# Fitting a nanobody to a charged helical surface

A charged protein surface is comfortable in water. A binder that covers it must replace that water with suitable polar partners and find enough nonpolar contact to make the exchange worthwhile. Our target, a DUF7111 family protein from the Rhizobium/Agrobacterium group, poses this problem at a largely helical site where acidic and basic residues mingle with small and hydrophobic ones.

Target sequence: MATDIDIKAQALSSARTRILALQEQMTERVLAMAAEVEKLMDVVSATEAKAFLKARCNLPAVELSTYVGFEKALKGAEEVLRTGRVSFPVVKALVAADADTREDVLARIAAGAQIDTREKQALASPVPLSPLSL

Starting nanobody: QVQLVESGGGSVQAGGSLRLSCAASGSIFSRLLFGWYRQAPGKQRELVAAIASSGRPAYADFVKGRFTISRDNAKNTVYLQMNSLKPEDTAVYYCKAELFGARSRSEPYGYWGQGTQVTVSS

Structure prediction before any mutation:
Amino acid sequence: MATDIDIKAQALSSARTRILALQEQMTERVLAMAAEVEKLMDVVSATEAKAFLKARCNLPAVELSTYVGFEKALKGAEEVLRTGRVSFPVVKALVAADADTREDVLARIAAGAQIDTREKQALASPVPLSPLSL
Amino acid sequence: QVQLVESGGGSVQAGGSLRLSCAASGSIFSRLLFGWYRQAPGKQRELVAAIASSGRPAYADFVKGRFTISRDNAKNTVYLQMNSLKPEDTAVYYCKAELFGARSRSEPYGYWGQGTQVTVSS
Repeated sequence: MATDIDIKAQALSSARTRILALQEQMTERVLAMAAEVEKLMDVVSATEAKAFLKARCNLPAVELSTYVGFEKALKGAEEVLRTGRVSFPVVKALVAADADTREDVLARIAAGAQIDTREKQALASPVPLSPLSL
Repeated sequence: QVQLVESGGGSVQAGGSLRLSCAASGSIFSRLLFGWYRQAPGKQRELVAAIASSGRPAYADFVKGRFTISRDNAKNTVYLQMNSLKPEDTAVYYCKAELFGARSRSEPYGYWGQGTQVTVSS
């Protein structure tokens, strides 16, 4: 007979599995968007791509620099990002980070490390977002 | 273009040591991030260790201090020192070099070696 503790443990384990799957799907959608913007930039400049995404696709202004800058910063890292179930805020921080910080964080994600609070803080602190959105 | 050649694999008894080498060609060695991956039969390829262009390493949890990754920019070579080897470490080990984001669209963003077999017997 399962105890209340066993029922709670089973529910938490099941929820963890479903939440991790949803996080992976969210990462997949970020990567798919980045791939679509990369295709767009086969035919237009970065400036034209931002204007198009804002005006014709209603992409939020705060996301423009991340998707347009993704290829230059993160192309080749897609499997690392997928395996790490990396969220959009972390992708944005990685695109905005300097190359050394970006490489260090990507290596840790690839090794199976979770992005901890200190790593999130380091990515967010060094690079103001407003100059990249221009 | 970067070409990678692994060496140093072989057979060893459990508890033994091996040192893998990854010799890289090309002028951009010092700008590359390197990783050692392994793949056992029927399993997915998994990262063992990575080393950034800065020389800072990262390790998978299962390594537990047994392996050390290093790089020698003068020799264009990355090493994986493997100590306290277990039968579970038996796999083909691959070197991967990555140069994220600083490429033309027609160039690969990652380069793989051919792999070197490591076999650890009980």

The structures and outcomes discussed here are all computed, not measured, and come from evaluating predicted interfaces. Residues are numbered sequentially along each chain, without an antibody numbering scheme, and CDR1 to CDR3 are the nanobody's variable loops.

Each variant is made from the working design, the best so far, and compared with it. Initially this is the starting nanobody, which the model cannot place reliably on the target.

## 1. A52S/A102E

Two binder alanines change: A52 in CDR2 gains a hydroxyl, and A102 in CDR3 becomes acidic. Neither has known contacts. The pair is predicted to destabilize the complex and is dropped. The binding mode remains uncertain, so we cannot trace the loss to a contact or to either edit.

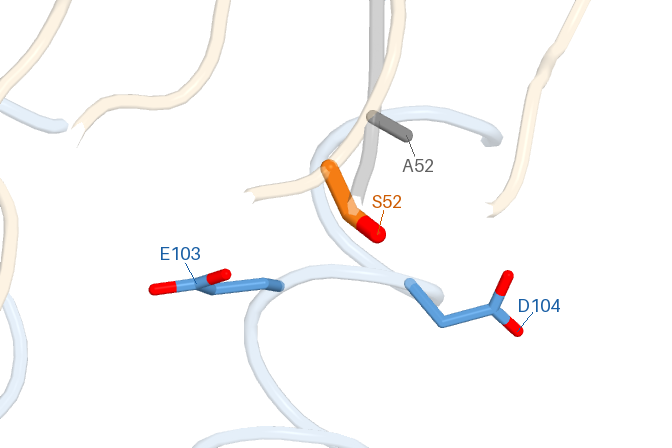
A52S beside target E103 and D104, with the old side chain in gray, the new one in orange and target residues in blue. These views use one predicted model apiece and draw its polar contacts as dashes; the text follows the consensus of the predictions, so the two can differ.

## 2. L33Y

Binder L33, in CDR1, has no established partner and becomes tyrosine. By the model, this variant is less likely to bind, and leucine stays. A rigid ring may be harder to accommodate here than an aliphatic chain, but there is no dependable structure to check this against.

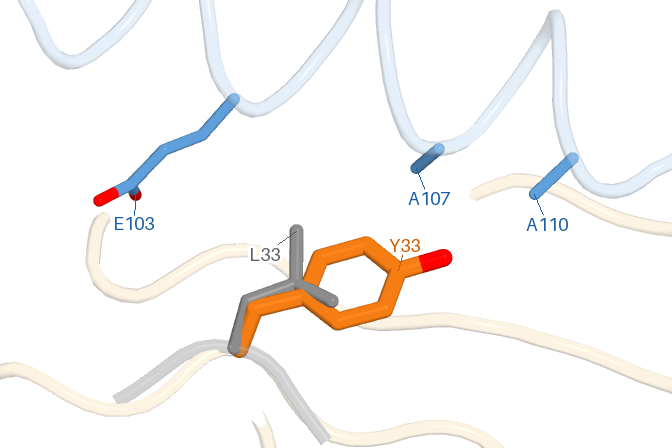
L33Y with target E103, A107 and A110.

## 3. L33M

The same binder leucine, its contacts still unknown, becomes methionine, which is similarly hydrophobic but unbranched. Predicted stability is about the same, and the working design is unchanged. With neither version docked convincingly, the result says little about what this position could touch.

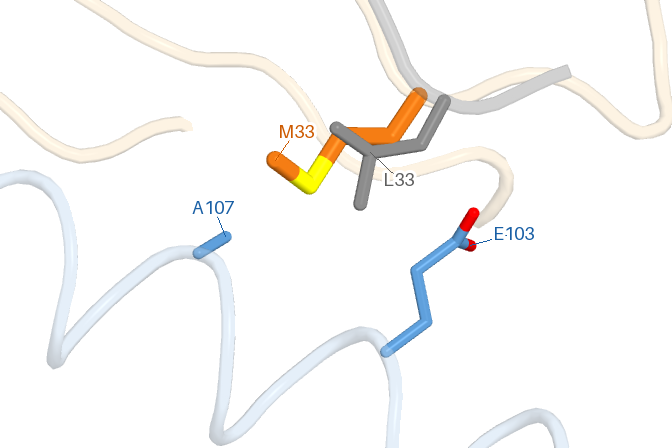
L33M with target E103 and A107.

## 4. R56F/A102E

Binder R56 in CDR2 trades its positive charge for an aromatic ring, while A102 becomes glutamate. Neither original residue has an assigned contact. Together the edits are predicted to destabilize the complex, so both are discarded. Each makes the binder more negative, which might suit the site's acidic residues poorly, though the placement is too uncertain to tell.

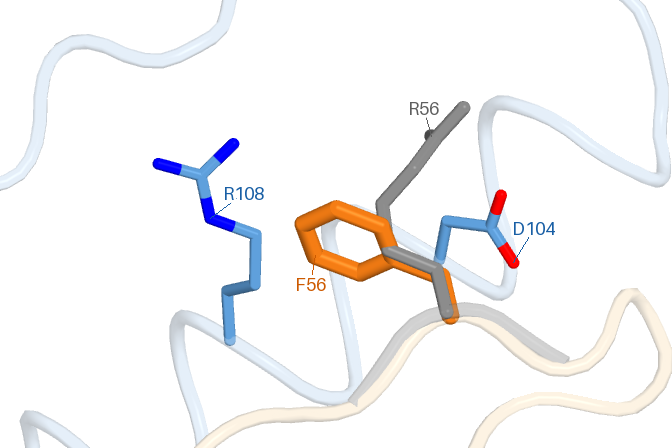
R56F with target D104 and R108, the old binder laid onto the new pose.

## 5. A102E

Now binder A102, still without a defined partner, becomes glutamate on its own. The model finds this variant less likely to bind, and it is set aside. No reliable contacts explain why. This edit may account for some of the losses in variants 1 and 4, which leaves the effects of its companions there unresolved.

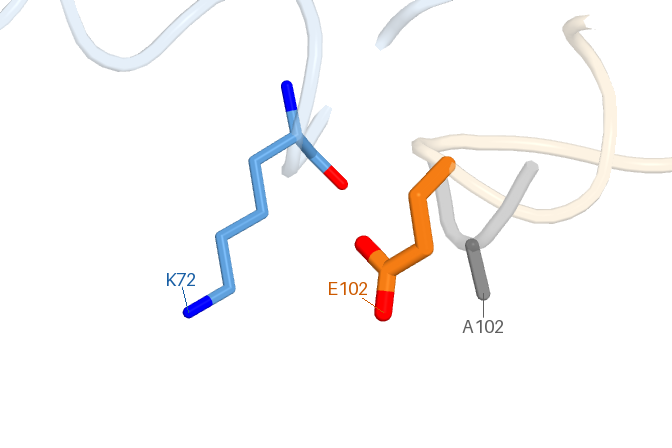
A102E with target K72.

## 6. E98W/R103K

Two edits fall in the binder's CDR3, at positions with no known contacts: acidic E98 becomes tryptophan, and R103 becomes lysine, keeping its charge. This pair is predicted to stabilize the complex and gives us a new working design.

The model now settles on a binding mode. Binder W98 rests against target V80, whereas binder K103 has no consistent partner. Covering an exposed valine with a broad ring is a plausible source of the gain, as is removing a negative charge from an interface rich in acids. Neither edit is tested alone, however, so the credit belongs to the pair.

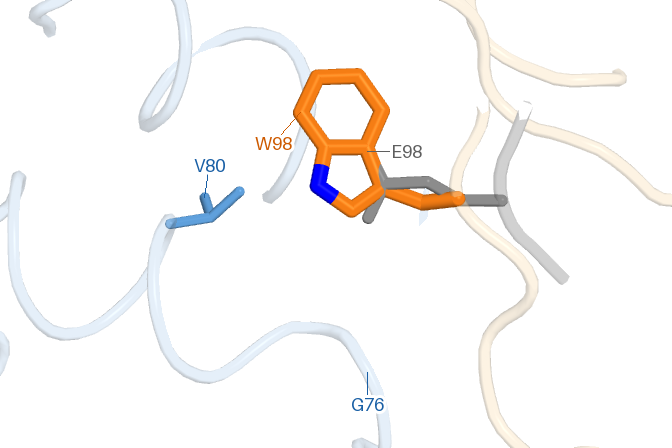
E98W with target G76 and V80.

## 7. A52S

In the new working design, binder A52 lies against target E103 and D104. Serine in its place is predicted to destabilize the complex, and alanine is retained.

Binder S52 keeps both neighbors and adds a hydrogen bond to target D104, but binder A58 loses its contact with target A107. The new bond may come at the cost of a shift in CDR2. It also replaces bonds to water, so it need not bring a net gain.

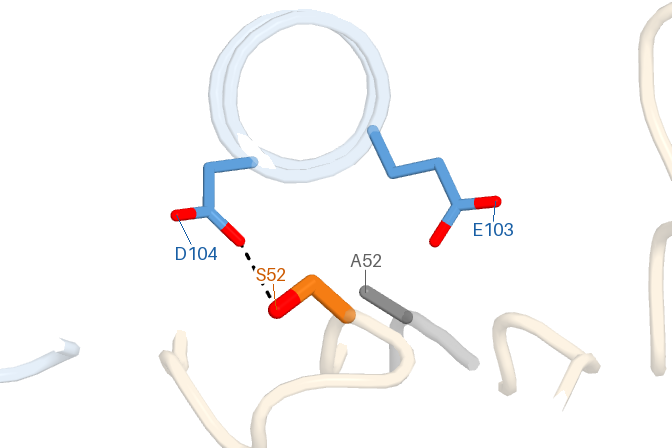
A52S with target E103 and D104.

## 8. Y109F

Binder Y109, in CDR3, leans on the target loop at K75 and G76. Phenylalanine keeps the ring and removes the hydroxyl. The variant is less likely to bind, by the model, and is not carried forward.

Its position on the target also becomes uncertain. The hydroxyl may suit this partly polar environment or help organize CDR3, but the tyrosine has no identified hydrogen bond to the target that would explain the loss.

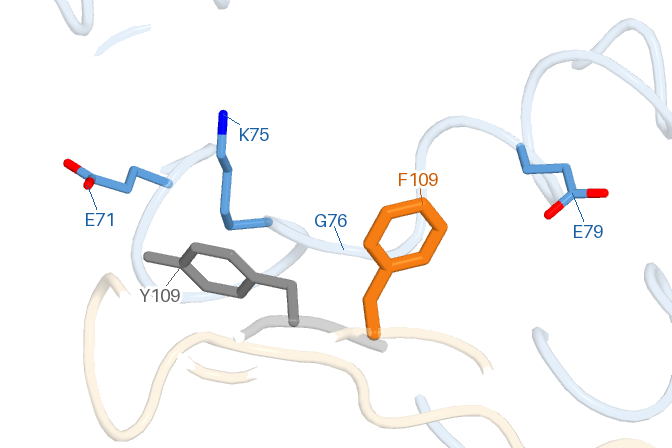
Y109F with target E71, K75, G76 and E79.

## 9. F100A

The ring of binder F100, in CDR3, covers target G76, A77 and L106. Cutting it back to alanine is predicted to destabilize the complex severely, so phenylalanine stays.

The model can no longer dock the binder with confidence. Glycine and alanine leave room for a ring to approach the target backbone, and leucine offers a hydrophobic neighbor. A methyl group probably cannot fill that space.

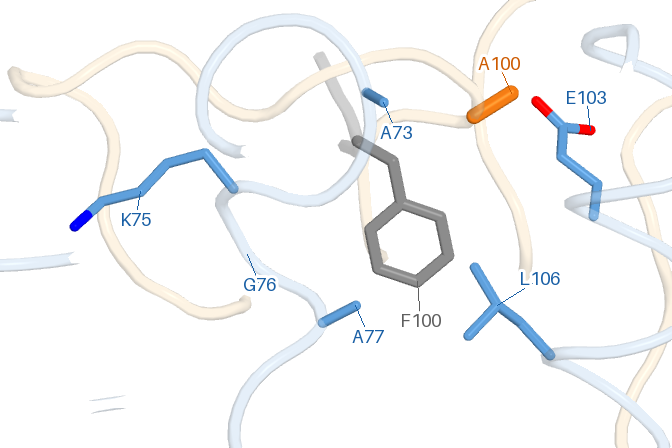
F100A laid onto the earlier design's pose, with target residues including G76, A77 and L106.

## 10. L33M

We return to binder L33, which now contacts target E103 and A107, and again substitute methionine. The variant is far more likely to bind, by the model, and becomes the working design, carrying L33M/E98W/R103K.

Binder M33 keeps both contacts and also reaches target L106, while binder F100 gains contact with target E103. The longer, flexible chain probably completes a hydrophobic cluster around target L106. The same edit makes no appreciable difference in variant 3, which suggests that its value depends on the CDR3 changes having established a binding mode.

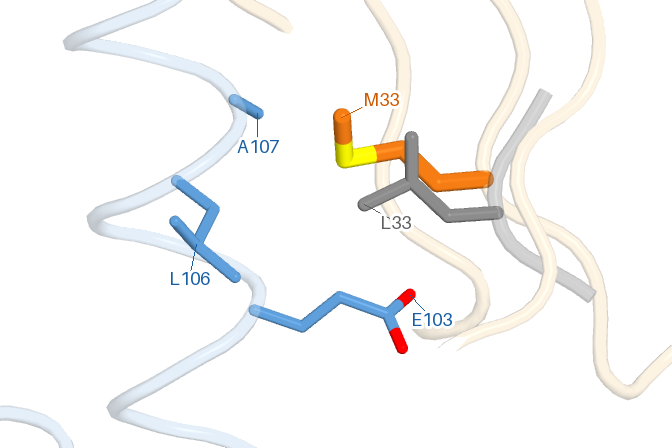
L33M with target E103, L106 and A107.

## 11. A52S

With methionine in place, binder A52 touches target E103, and serine is tried again. This time the predicted stability hardly changes, and we keep alanine.

Binder S52 retains that contact and hydrogen-bonds to target D104, without the loss at binder A58 seen in variant 7. The bond perhaps just repays the cost of taking the polar groups out of water.

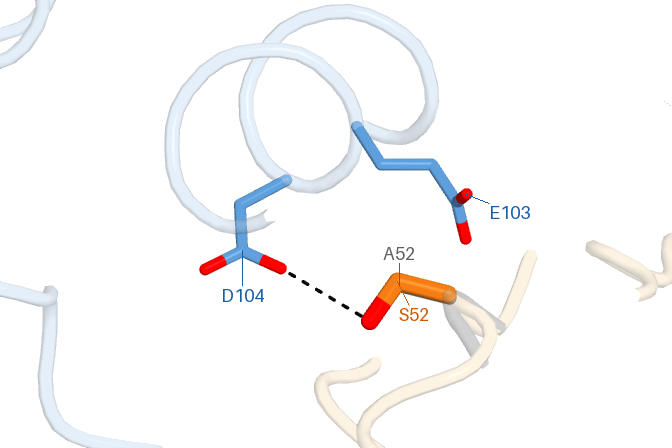
A52S with target E103 and D104.

## 12. A52M

Binder A52, next to target E103, now becomes the much longer methionine. A large destabilization of the complex is predicted, and the edit is rejected.

No trustworthy binding mode remains. The likely problem is space: CDR2 approaches the target helix closely here, and a long side chain could hold the two apart.

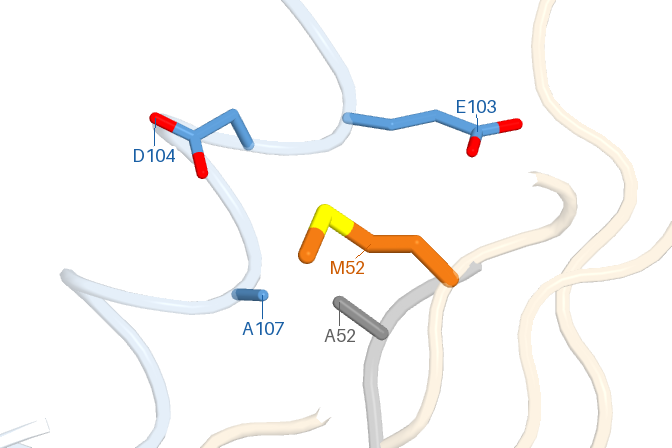
A52M with target E103, D104 and A107.

## 13. A52S/A102E

The first pair of edits returns in the current working design, where binder A52 contacts target E103 and binder A102 only grazes target E71 and K72. By the model, the variant is about as likely to bind as before, and neither edit is adopted.

Binder S52 touches target E103 and D104 and hydrogen-bonds to the latter, while binder Y109 loses contact with target G76. Binder E102 finds no lasting partner, despite the nearby target lysine. It may simply face solvent in this arrangement, though the contacts do not explain why it is costly in the starting nanobody.

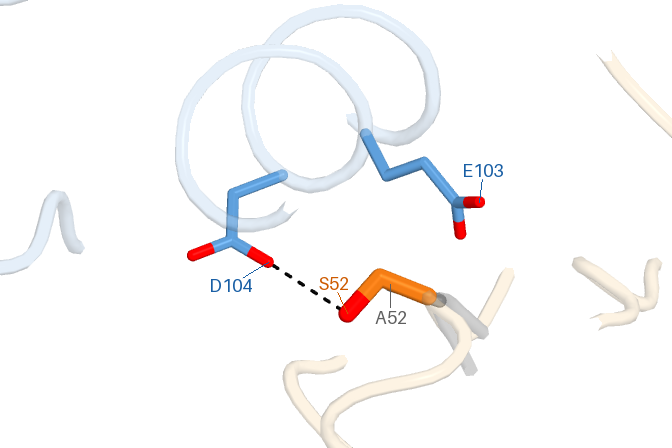
A52S with target E103 and D104.

## 14. A52R

Arginine replaces binder A52, bringing a positive charge to a position that touches target E103. The model makes this variant far less likely to bind, and alanine remains.

The placement again becomes unreliable. Target E103 and D104 offer complementary charge, but a salt bridge needs room to form. Since methionine fares similarly and serine is sometimes tolerated, size appears to be the main constraint.

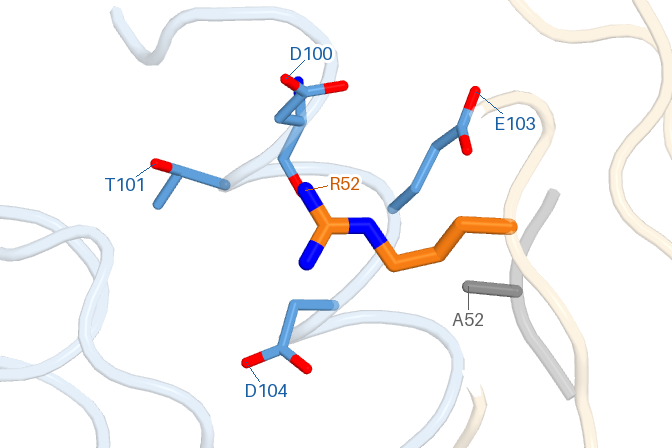
A52R with target D100, T101, E103 and D104.

## 15. A102P

Binder A102, in glancing contact with target E71 and K72, becomes proline, which restricts the backbone. The complex is predicted to be about equally stable, so the working design stands.

Binder P102 sits against target K72. The loop apparently accepts the ring, but an extra contact with a mobile lysine at the rim probably contributes little.

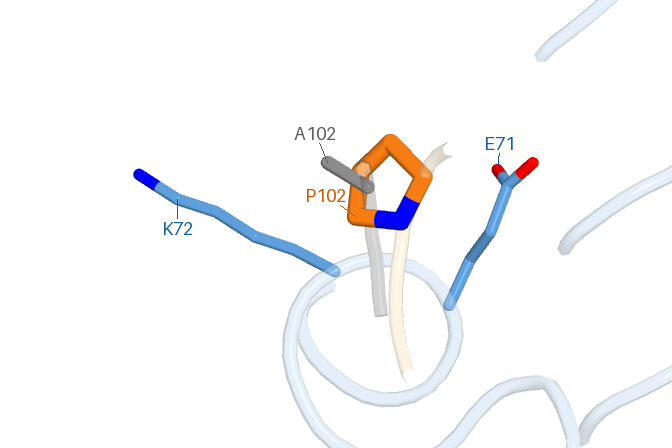
A102P with target E71 and K72.

## 16. Y59D/G101L

Binder Y59, in CDR2, just brushes target A111 and becomes aspartate. Binder G101, in CDR3, forms a main-chain hydrogen bond with the backbone of target K75 and becomes leucine. The combination is predicted to destabilize the complex sharply and is discarded.

Binder D59 still skims target A111. Binder L101 makes only faint contact with target K72, A99 and R102, and the backbone bond is gone. Glycine may permit a close approach or loop shape that leucine cannot, but losing the tyrosine and adding a charge could also contribute.

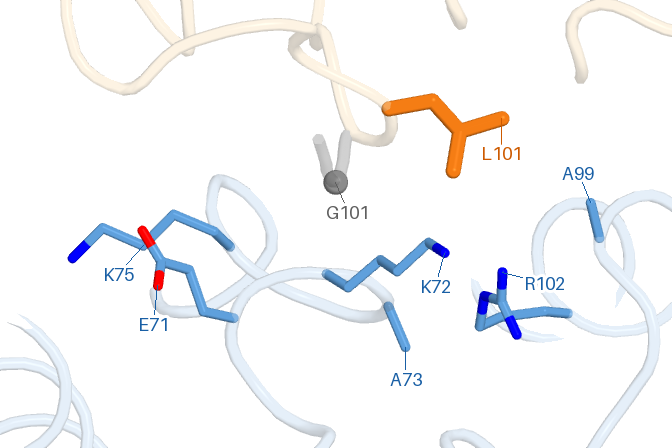
G101L with target residues including K72, K75, A99 and R102.

## 17. F100Y/Y109F

Here one binder ring gains a hydroxyl and another loses one. Binder F100 contacts target G76, A77, E103 and L106, and binder Y109 contacts target K75 and G76. This variant is much less likely to bind, by the model, and both original residues stay.

The rings keep the same neighbors, so contacts alone do not explain the loss. A hydroxyl at binder position 100 may be buried without a partner. Yet Y109F is already unfavorable alone in variant 8, and we cannot divide the penalty between the edits.

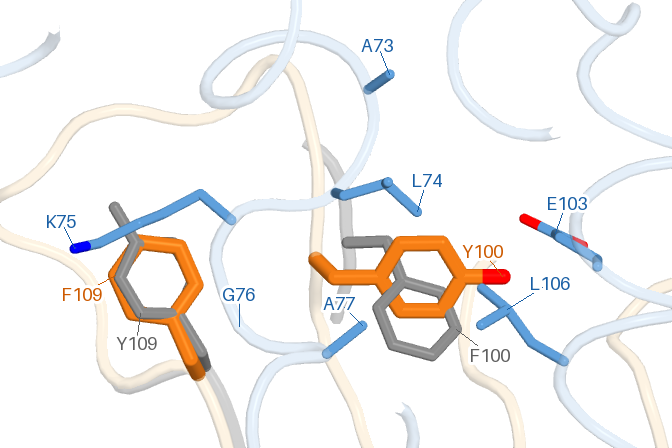
F100Y/Y109F with target residues including K75, G76, A77, E103 and L106.

## The resulting design

The best design overall is variant 10, which differs from the start by L33M/E98W/R103K. It is predicted to be far more likely to bind than the starting nanobody, although the model has only moderate confidence in its interface.

Final sequence: QVQLVESGGGSVQAGGSLRLSCAASGSIFSRLMFGWYRQAPGKQRELVAAIASSGRPAYADFVKGRFTISRDNAKNTVYLQMNSLKPEDTAVYYCKAWLFGAKSRSEPYGYWGQGTQVTVSS

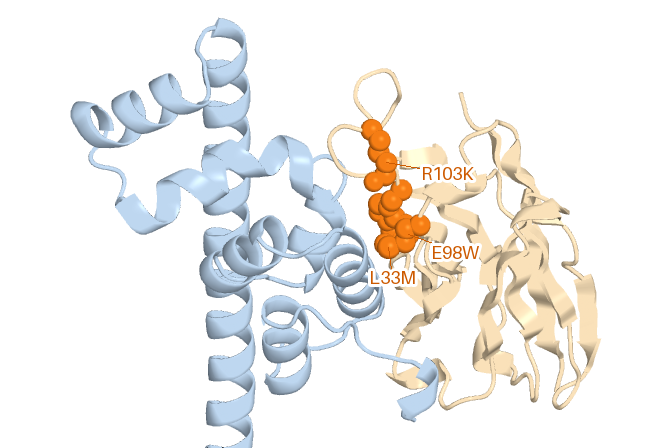
The whole final complex, with the target in pale blue, the binder in pale orange and the side chains that differ from the start as orange spheres.

## What this target wants from a binder

The predictions favor a closely fitted hydrophobic center: flexible methionine at binder position 33 against target L106 and A107, and phenylalanine at binder position 100 over target G76, A77 and L106. Binder W98, introduced together with K103, covers target V80. Along the target loop at K75 and G76, the favored binder residues are tyrosine at 109 and, less certainly, glycine at 101 with its backbone hydrogen bond.

Polar partners meet the target's acids in the modelled complex. Binder S53 hydrogen-bonds to target E103, and binder S54 to target D104. Salt bridges join binder R56 to target D104 and binder K96 to target E79. Binder A50, A58 and framework L47 line the target helix from A107 to A111. None of these residues is tested individually.

Binder position 102 tolerates several side chains in this binding mode, with no predicted gain. Position 52 is best kept small, preferably alanine, since serine's extra hydrogen bond brings no benefit. Above all, the predictions argue against long side chains at binder position 52, even with complementary charge, against cutting back the ring at 100, and against removing the hydroxyl at 109.